# Editing a nanobody against Gsl2270

The target is the Gsl2270 protein of the cyanobacterium Gloeobacter violaceus, or possibly one domain of it. The site is a patch of strands and adjoining loops, and the binder is a 113-residue nanobody.

Target sequence: MEDSSVHTTEQLKKGTVYRVLPDGHGFVQDVASKYQYVFSVTALQNYRGESVGELALRKGTEVHFRAVGDRVAYLELVH

Starting nanobody: DVQLQASGGGSVQAGGSLRLSCVASQNLLSFDIMGWYRQVPGSQRERVALIFEEFTLYAGSVEGRFTISRDNAKNSIYLQMNNLKPEDSAVYYCRAEASRYYWGQGTQVTVSS

Backbone model:
């Protein structure tokens, strides 16, 4: 039986947008580890071509995410 | 396949500087993320620095002391390490990322007190 910490929290990391960059990219920072990862807005759940402004992504925006290496593989905004 | 060749390690006294280099066998423009990691025996490899385009990130323990840079003309990335501490002693690895990861062979850095 797996540890309870693996079940919920470790599928998605809790983070915040650390910096918004040009061209629909940015960095997110993991709250627990403080490490930052590169994201593209295309990793957003149900991304439909919105701009960063249309998505209201700014430093401090809360997100949940999964990372592979240094890259965000999946990103969702916290409701 | 991509090969990365890291060099520039060595022994230095605390407070000293070293510059690591990593030369890629392909044009660096093939990669959007590159970085340096380090590993002490018995521990997991930890990220030290990352460069994405012209934007950089650093581990808190090295911020202000280490600088990552790239030179596309020389197909190289660098890690300038200043004010070195014994805690910085490790094998340093470069990594390049596109659709997959590619690791260089390590270069040893030893900082004596």
């Amino acid at each position: 039986m797996e540890d309870s910490s693996v079940h919920t929290t470790e599928q998605l990391k809790k983070g915040t947008v650390y910096r918004v960059l040009p061209d629909g990219h940015g960095f997110v920072q993991d709250v627990a580890s403080k490490y930052q990862y590169v994201f593209s807005v295309t990793a957003l759940q149900n991304y439909r071509g919105e701009s960063v402004g249309e998505l209201a992504l700014r430093k401090g925006t809360e997100v949940h995410f999964r990372a592979v290496g240094d890259r965000v593989a999946y990103l969702e905004l916290v409701h | 396949d991509v090969q990365l060749q890291a060099s520039g390690g060595g022994s230095v006294q605390a407070g000293g500087s070293l510059r690591l280099s990593c030369v890629a066998s392909q044009n660096l423009l093939s990669f959007d993320i590159m970085g340096w990691y380090r590993q002490v025996p018995g521990s997991q490899r930890e990220r030290v620095a990352l460069i994405f385009e012209e934007f950089t990130l650093y581990a808190g323990s090295v911020e202000g002391r280490f600088t990552i840079s790239r030179d596309n003309a020389k197909n190289s990335i660098y890690l300038q390490m200043n004010n070195l501490k014994p805690e910085d002693s490790a094998v340093y690895y470069c990594r390049a990322e596109a659709s997959r990861y590619y690791w260089g062979q390590g270069t040893q850095v030893t900082v004596s007190s």

Every structure and outcome here comes from computation, not experiment. Numbering is sequential along each chain and follows no antibody scheme.

In the starting complex, the binder's CDR2 covers target L21, F27 and V38, beside acidic D23. CDR1, CDR3 and the framework surround the target loop at G69 and D70 and the neighbouring R71. Each variant is built on the best design so far, called the reference, and compared with it.

## L57M, Y58F, E97W and A98V

According to the model, L57M, Y58F, E97W and A98V together likely diminish binding greatly. In the reference, CDR2's L57 rests on target Y18, F27 and Q36, while binder Y58 has no steady partner. In CDR3, E97 forms a salt bridge with target R71, and A98 a backbone hydrogen bond. The variant cannot be placed reliably, so the cause is unclear, and the starting design stays.

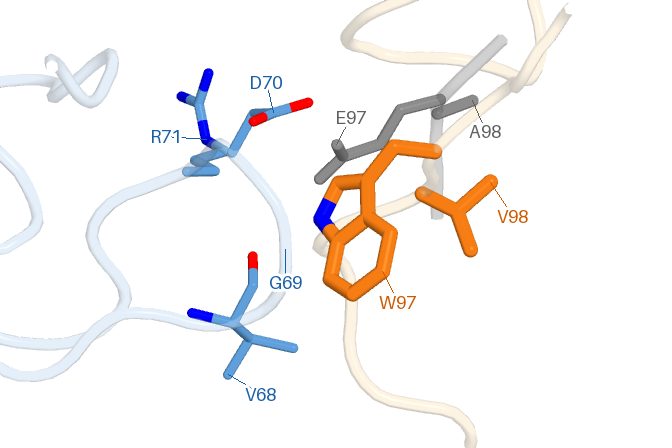
E97W and A98V near target D70 and R71, with old side chains gray, new ones orange and target residues blue. Dashes in these pictures mark polar contacts in a single prediction; a bond that most other predictions lack is treated as absent in the text.

## Y101F

The predicted grip of the Y101F variant loosens sharply. CDR3's Y101 lies against target G69, and removing its hydroxyl leaves no dependable binding geometry. That hydroxyl shows no bond to the target, so the contacts do not explain the loss. Tyrosine stays.

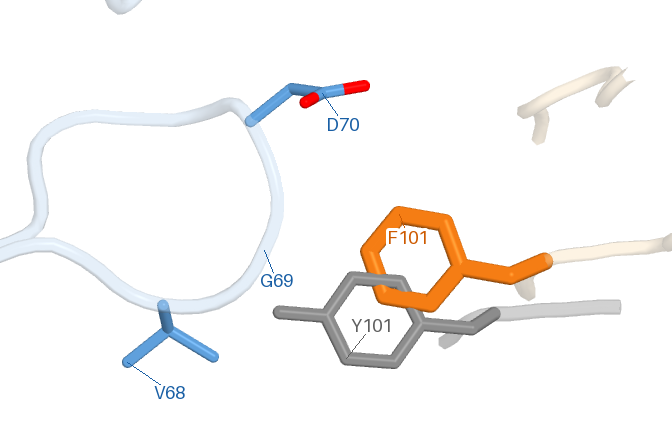
Y101F beside target V68, G69 and D70.

## D32S and L50Y

Applied to this binder, D32S and L50Y are predicted to be highly detrimental. Serine cannot keep the salt bridge from CDR1's D32 to target R71, and tyrosine adds bulk where CDR2's L50 meets target V38 and D70. Either could matter, but the variant's placement is uncertain. Both edits are dropped.

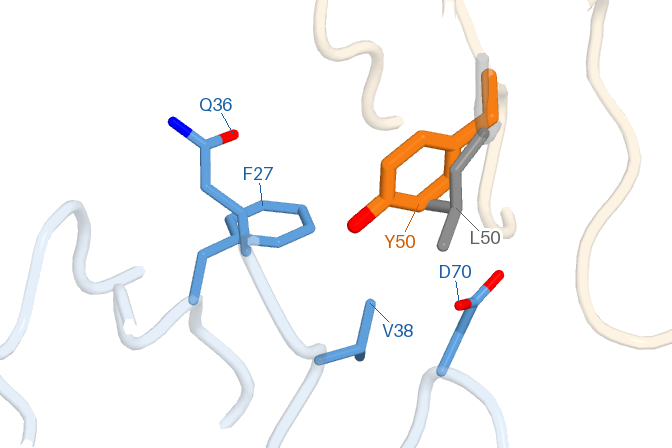
L50Y among target F27, Q36, V38 and D70.

## E53R and F55Y

Following E53R and F55Y, computed affinity increases over the reference. In CDR2, E53 holds a negative charge near target D23. Arginine turns that mismatch into a salt bridge, and also hydrogen-bonds to and leans on target H25. Binder Y55 keeps the contacts with target L21 and F27 while trading P22 for R19. Charge reversal is a plausible explanation, although the edits are not separated here. Both enter the reference.

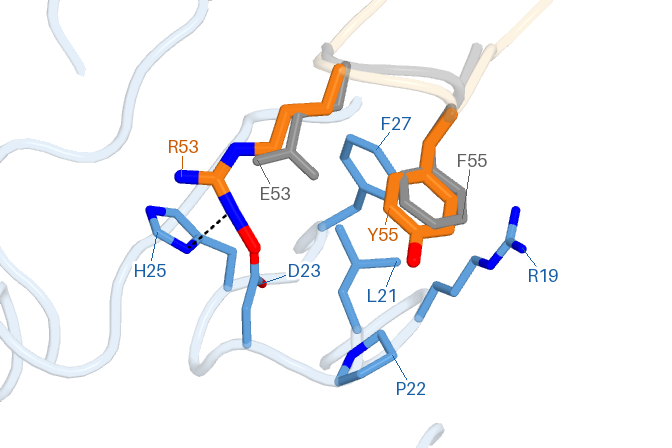
E53R and F55Y with target R19, L21, D23, H25 and F27.

## I33V, R53N, Y55F and R95T

With I33V, R53N, Y55F and R95T in place, the binder is expected to fall far short of the reference. The edits remove the charges that pair binder R53 with target D23 and binder R95 with target D70. They also trim I33, which touches target V38, D70 and R71, and revert binder position 55. Lost charge pairing may contribute, but no trustworthy complex emerges. The reference stands.

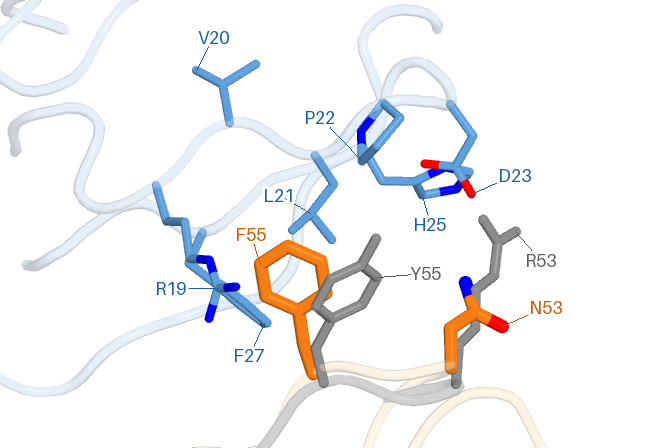
Y55F and R53N laid onto the earlier design's pose, near target L21, D23, H25 and F27.

## E97Q

The modelled complex with the E97Q variant holds together far more tightly than the reference. CDR3's E97 pairs with target R71 but also sits against negatively charged D70. Glutamine gives up the salt bridge, keeps the hydrogen bond to target D70's backbone, adds one to V68's backbone and settles against G69.

Elsewhere, binder Y101 reaches target V68, and binder R47 gains a backbone hydrogen bond to target Y35. Hydrogen bonds from binder Y37 to target Y35 and from binder R47 to target Q36 disappear. The neutral amide probably helps by removing repulsion while preserving shape and polarity. Q97 is carried forward.

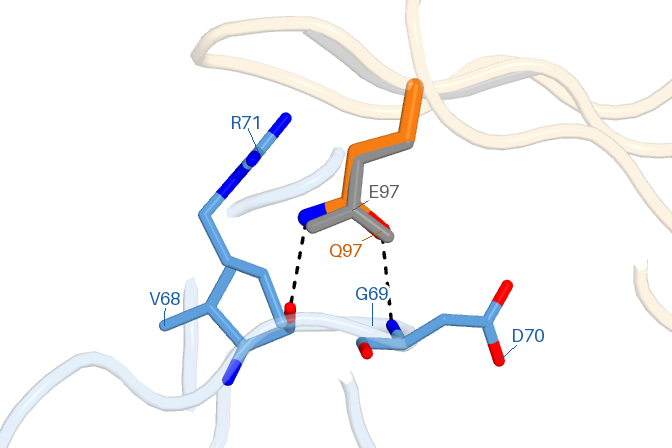
E97Q with target V68, G69, D70 and R71, the old binder laid onto the new pose.

## D32G, L57N, A98R and R100G

The model suggests that D32G, L57N, A98R and R100G greatly weaken binding. Binder G32 loses the salt bridge to target R71. N57 hydrogen-bonds to target Q36 but leaves the rings of Y18 and F27. Binder R98 retains the backbone bond to target R71, and position 100 has no steady contact either way. Lost charge pairing and nonpolar contact may both contribute. None of the edits is kept.

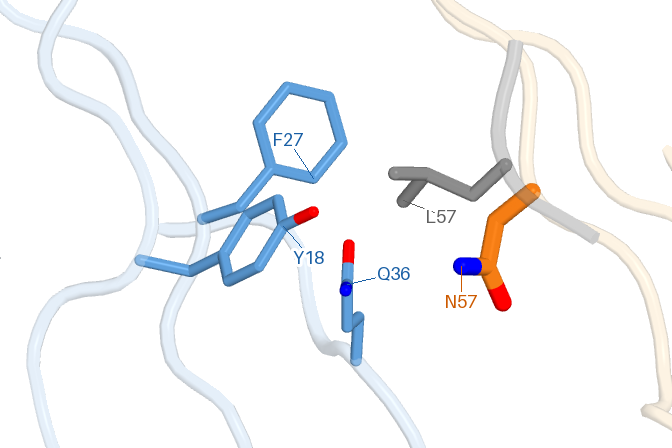
L57N beside target Y18, F27 and Q36.

## L29S, F52W, T56A and L57V

With L29S, F52W, T56A and L57V, the binder's predicted grip tightens. In CDR2, the larger ring of W52 keeps phenylalanine's contacts with target L21, H25, F27 and V38 and extends over G26. V57 still meets target F27 and Q36 but loses Y18. Binder positions 29 and 56 make no steady contact. Fuller coverage by tryptophan is plausible, though no edit is isolated. All four join the reference.

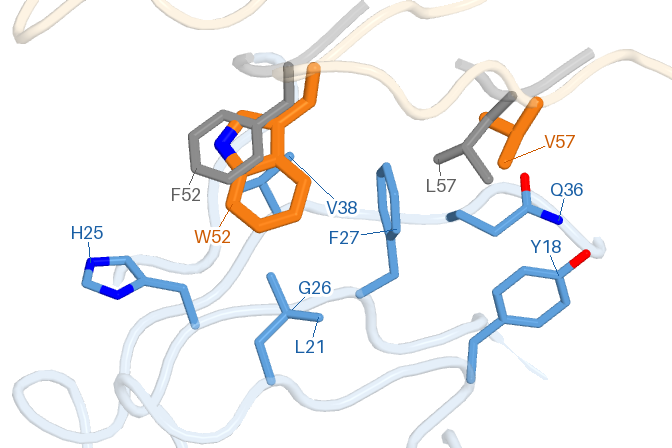
F52W and L57V against target Y18, L21, G26, F27 and V38.

## R95K

R95K is predicted to be about neutral for binding. Lysine preserves this CDR3 position's salt bridge to target D70, while its packing shifts from target G69 to D70. The positive charge seems to matter more than the group carrying it. The reference keeps arginine.

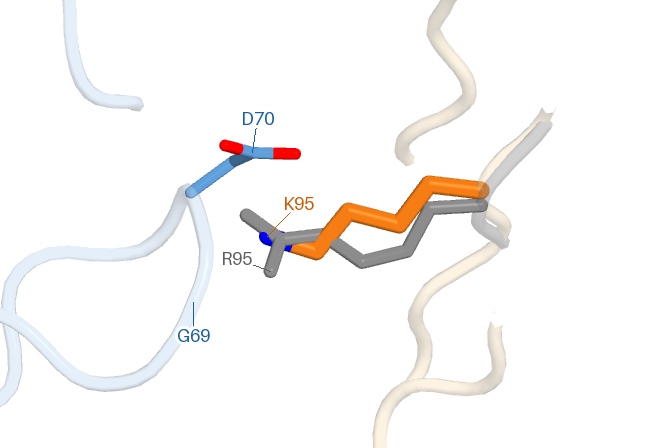
R95K next to target G69 and D70.

## D32G, I33V, R53K and Y101N

Computed affinity decreases steeply after D32G, I33V, R53K and Y101N. Binder V33 retains isoleucine's partners, but G32 loses target R71, and N101 no longer lies on target V68 and G69. K53, though still positive, only grazes target D23. With several contacts failing together, blame cannot be assigned. The reference is unchanged.

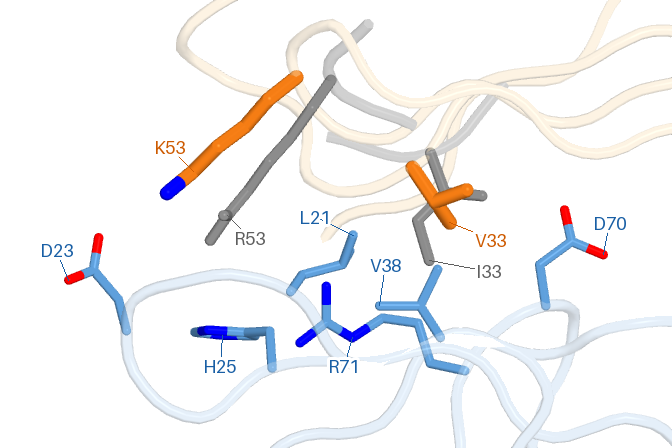
I33V and R53K with target D23, H25, V38, D70 and R71.

## L50Y

With L50Y alone, the binder is expected to underperform the reference. L50 touches target D70, whereas tyrosine also reaches target F27, Y35 and Q36 and hydrogen-bonds to the backbone of Q36 and V38. However, framework R47 loses its hydrogen bonds to target Y35 and Q36, and binder W52 leaves target G26. The bulkier residue appears to gain contacts at its neighbours' expense, so leucine stays.

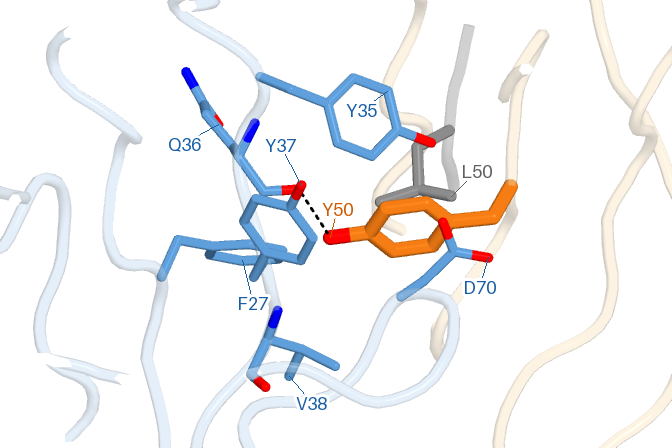
L50Y among target F27, Y35, Q36, V38 and D70.

## S99D and Y101R

The variant carrying S99D and Y101R is modelled to bind less tightly than the reference. In CDR3, D99 loses serine's marginal contact with target R71, despite its complementary charge. R101 keeps target G69 but loses V68, suggesting that a ring covers this stretch better than a flexible chain. Neither edit is isolated, and neither is adopted.

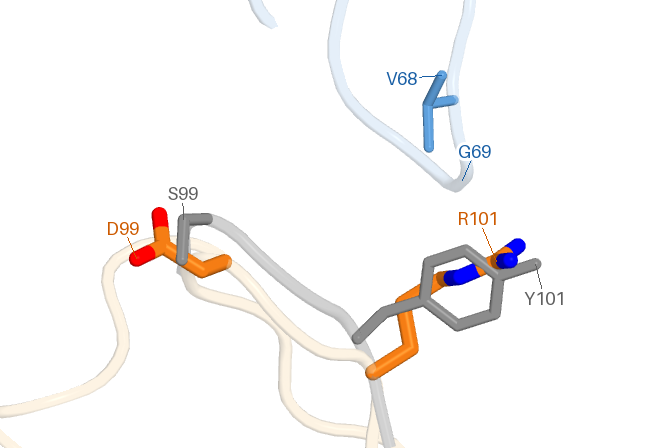
Y101R and S99D with target V68 and G69.

## R53L

From what the model says, R53L likely diminishes binding. Leucine loses both the salt bridge to target D23 and the contact with H25, and binder W52 slips off target G26. This single edit supports the inference that arginine itself contributes at this polar part of the site. R53 remains.

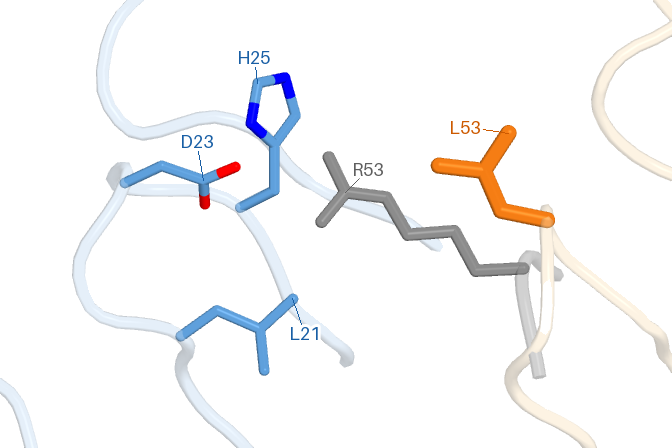
R53L near target L21, D23 and H25.

## D32N, R53M, S99L and Y101L

The computed grip loosens markedly with D32N, R53M, S99L and Y101L. Uncharged N32 and M53 lose the salt bridges to target R71 and D23, respectively. Binder L99 finds no steady partner, and L101 retains only target G69. The backbone bond to target R71 also moves from binder A98 to F31. Lost charge pairing probably contributes, and the variant is set aside.

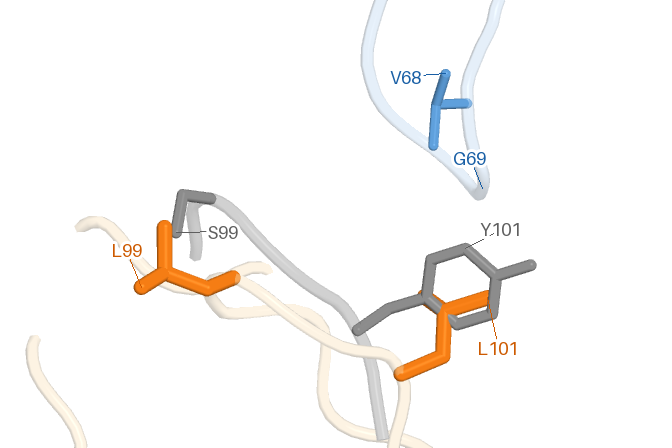
Y101L and S99L with target V68 and G69.

## R53N and Y55L

Together, R53N and Y55L are predicted to be strongly detrimental. Binder L55 still touches target R19, L21 and F27, but the short, neutral N53 engages neither target D23 nor H25. Binder W52 and Y101 also lose target G26 and V68, respectively. The result fits a preference for arginine, although removing the tyrosine ring may add to the cost. The reference stands.

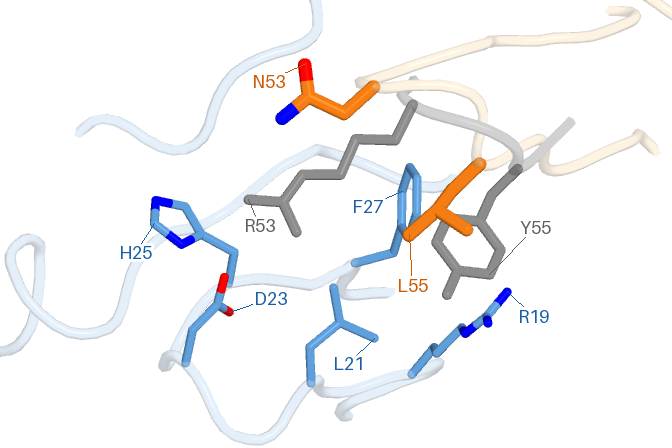
Y55L and R53N beside target R19, L21, D23, H25 and F27.

## I33V, Y55R, V57I and R95F

Predicted affinity falls far below the reference after I33V, Y55R, V57I and R95F. Binder F95 cannot form a salt bridge with target D70, and R55 puts a positive charge where tyrosine meets target R19, L21 and F27. The other edits resize nonpolar side chains at the interface. With no reliable placement, these explanations remain tentative. The edits are discarded.

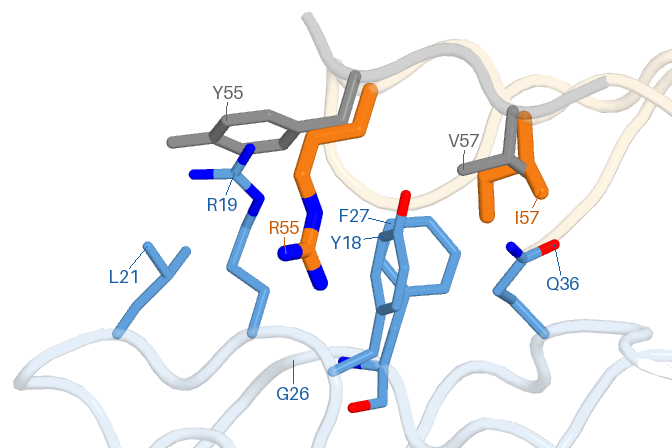
Y55R and V57I laid onto the earlier design's pose, near target R19, L21, F27 and Q36.

## The resulting design

The best design carries L29S, F52W, E53R, F55Y, T56A, L57V and E97Q. It is predicted to bind far better than the start, and its interface is modelled with confidence.

Final sequence: DVQLQASGGGSVQAGGSLRLSCVASQNLSSFDIMGWYRQVPGSQRERVALIWREYAVYAGSVEGRFTISRDNAKNSIYLQMNNLKPEDSAVYYCRAQASRYYWGQGTQVTVSS

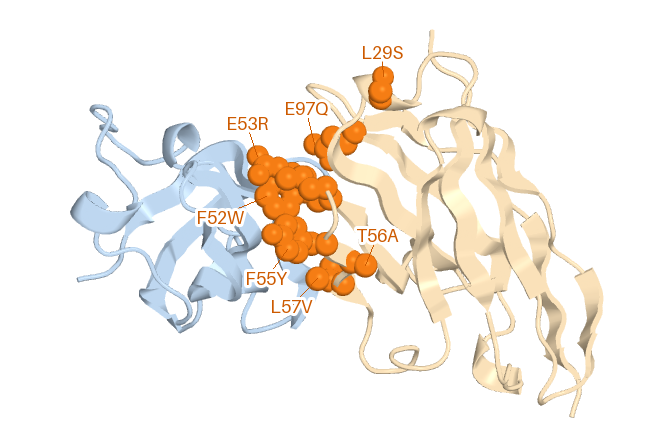
The whole final complex, with the target pale blue, the binder pale orange and side chains that differ from the start as orange spheres.

## What this target wants from a binder

Around target D70 and R71, the predictions favor carefully placed charges. The clearest preference is for neutral glutamine over glutamate at binder position 97. Arginine or lysine at binder 95 pairs with target D70, supported by framework Y37 and R47. Binder D32 pairs with target R71, beside nonpolar I33 and the backbone of A98 on the binder. Every variant replacing D32 fares much worse, though always alongside other edits.

Over target L21, F27 and V38, the predictions favor a CDR2 with aromatic W52 and Y55 and compact, nonpolar V57, a combination whose individual contributions remain unresolved. Arginine suits binder position 53, facing target D23, and tyrosine suits position 101, over target V68 and G69.

They disfavor acidic side chains next to target D23 or D70, neutral replacements for binder R53, and a tyrosine at binder position 50 that disturbs its neighbours' contacts.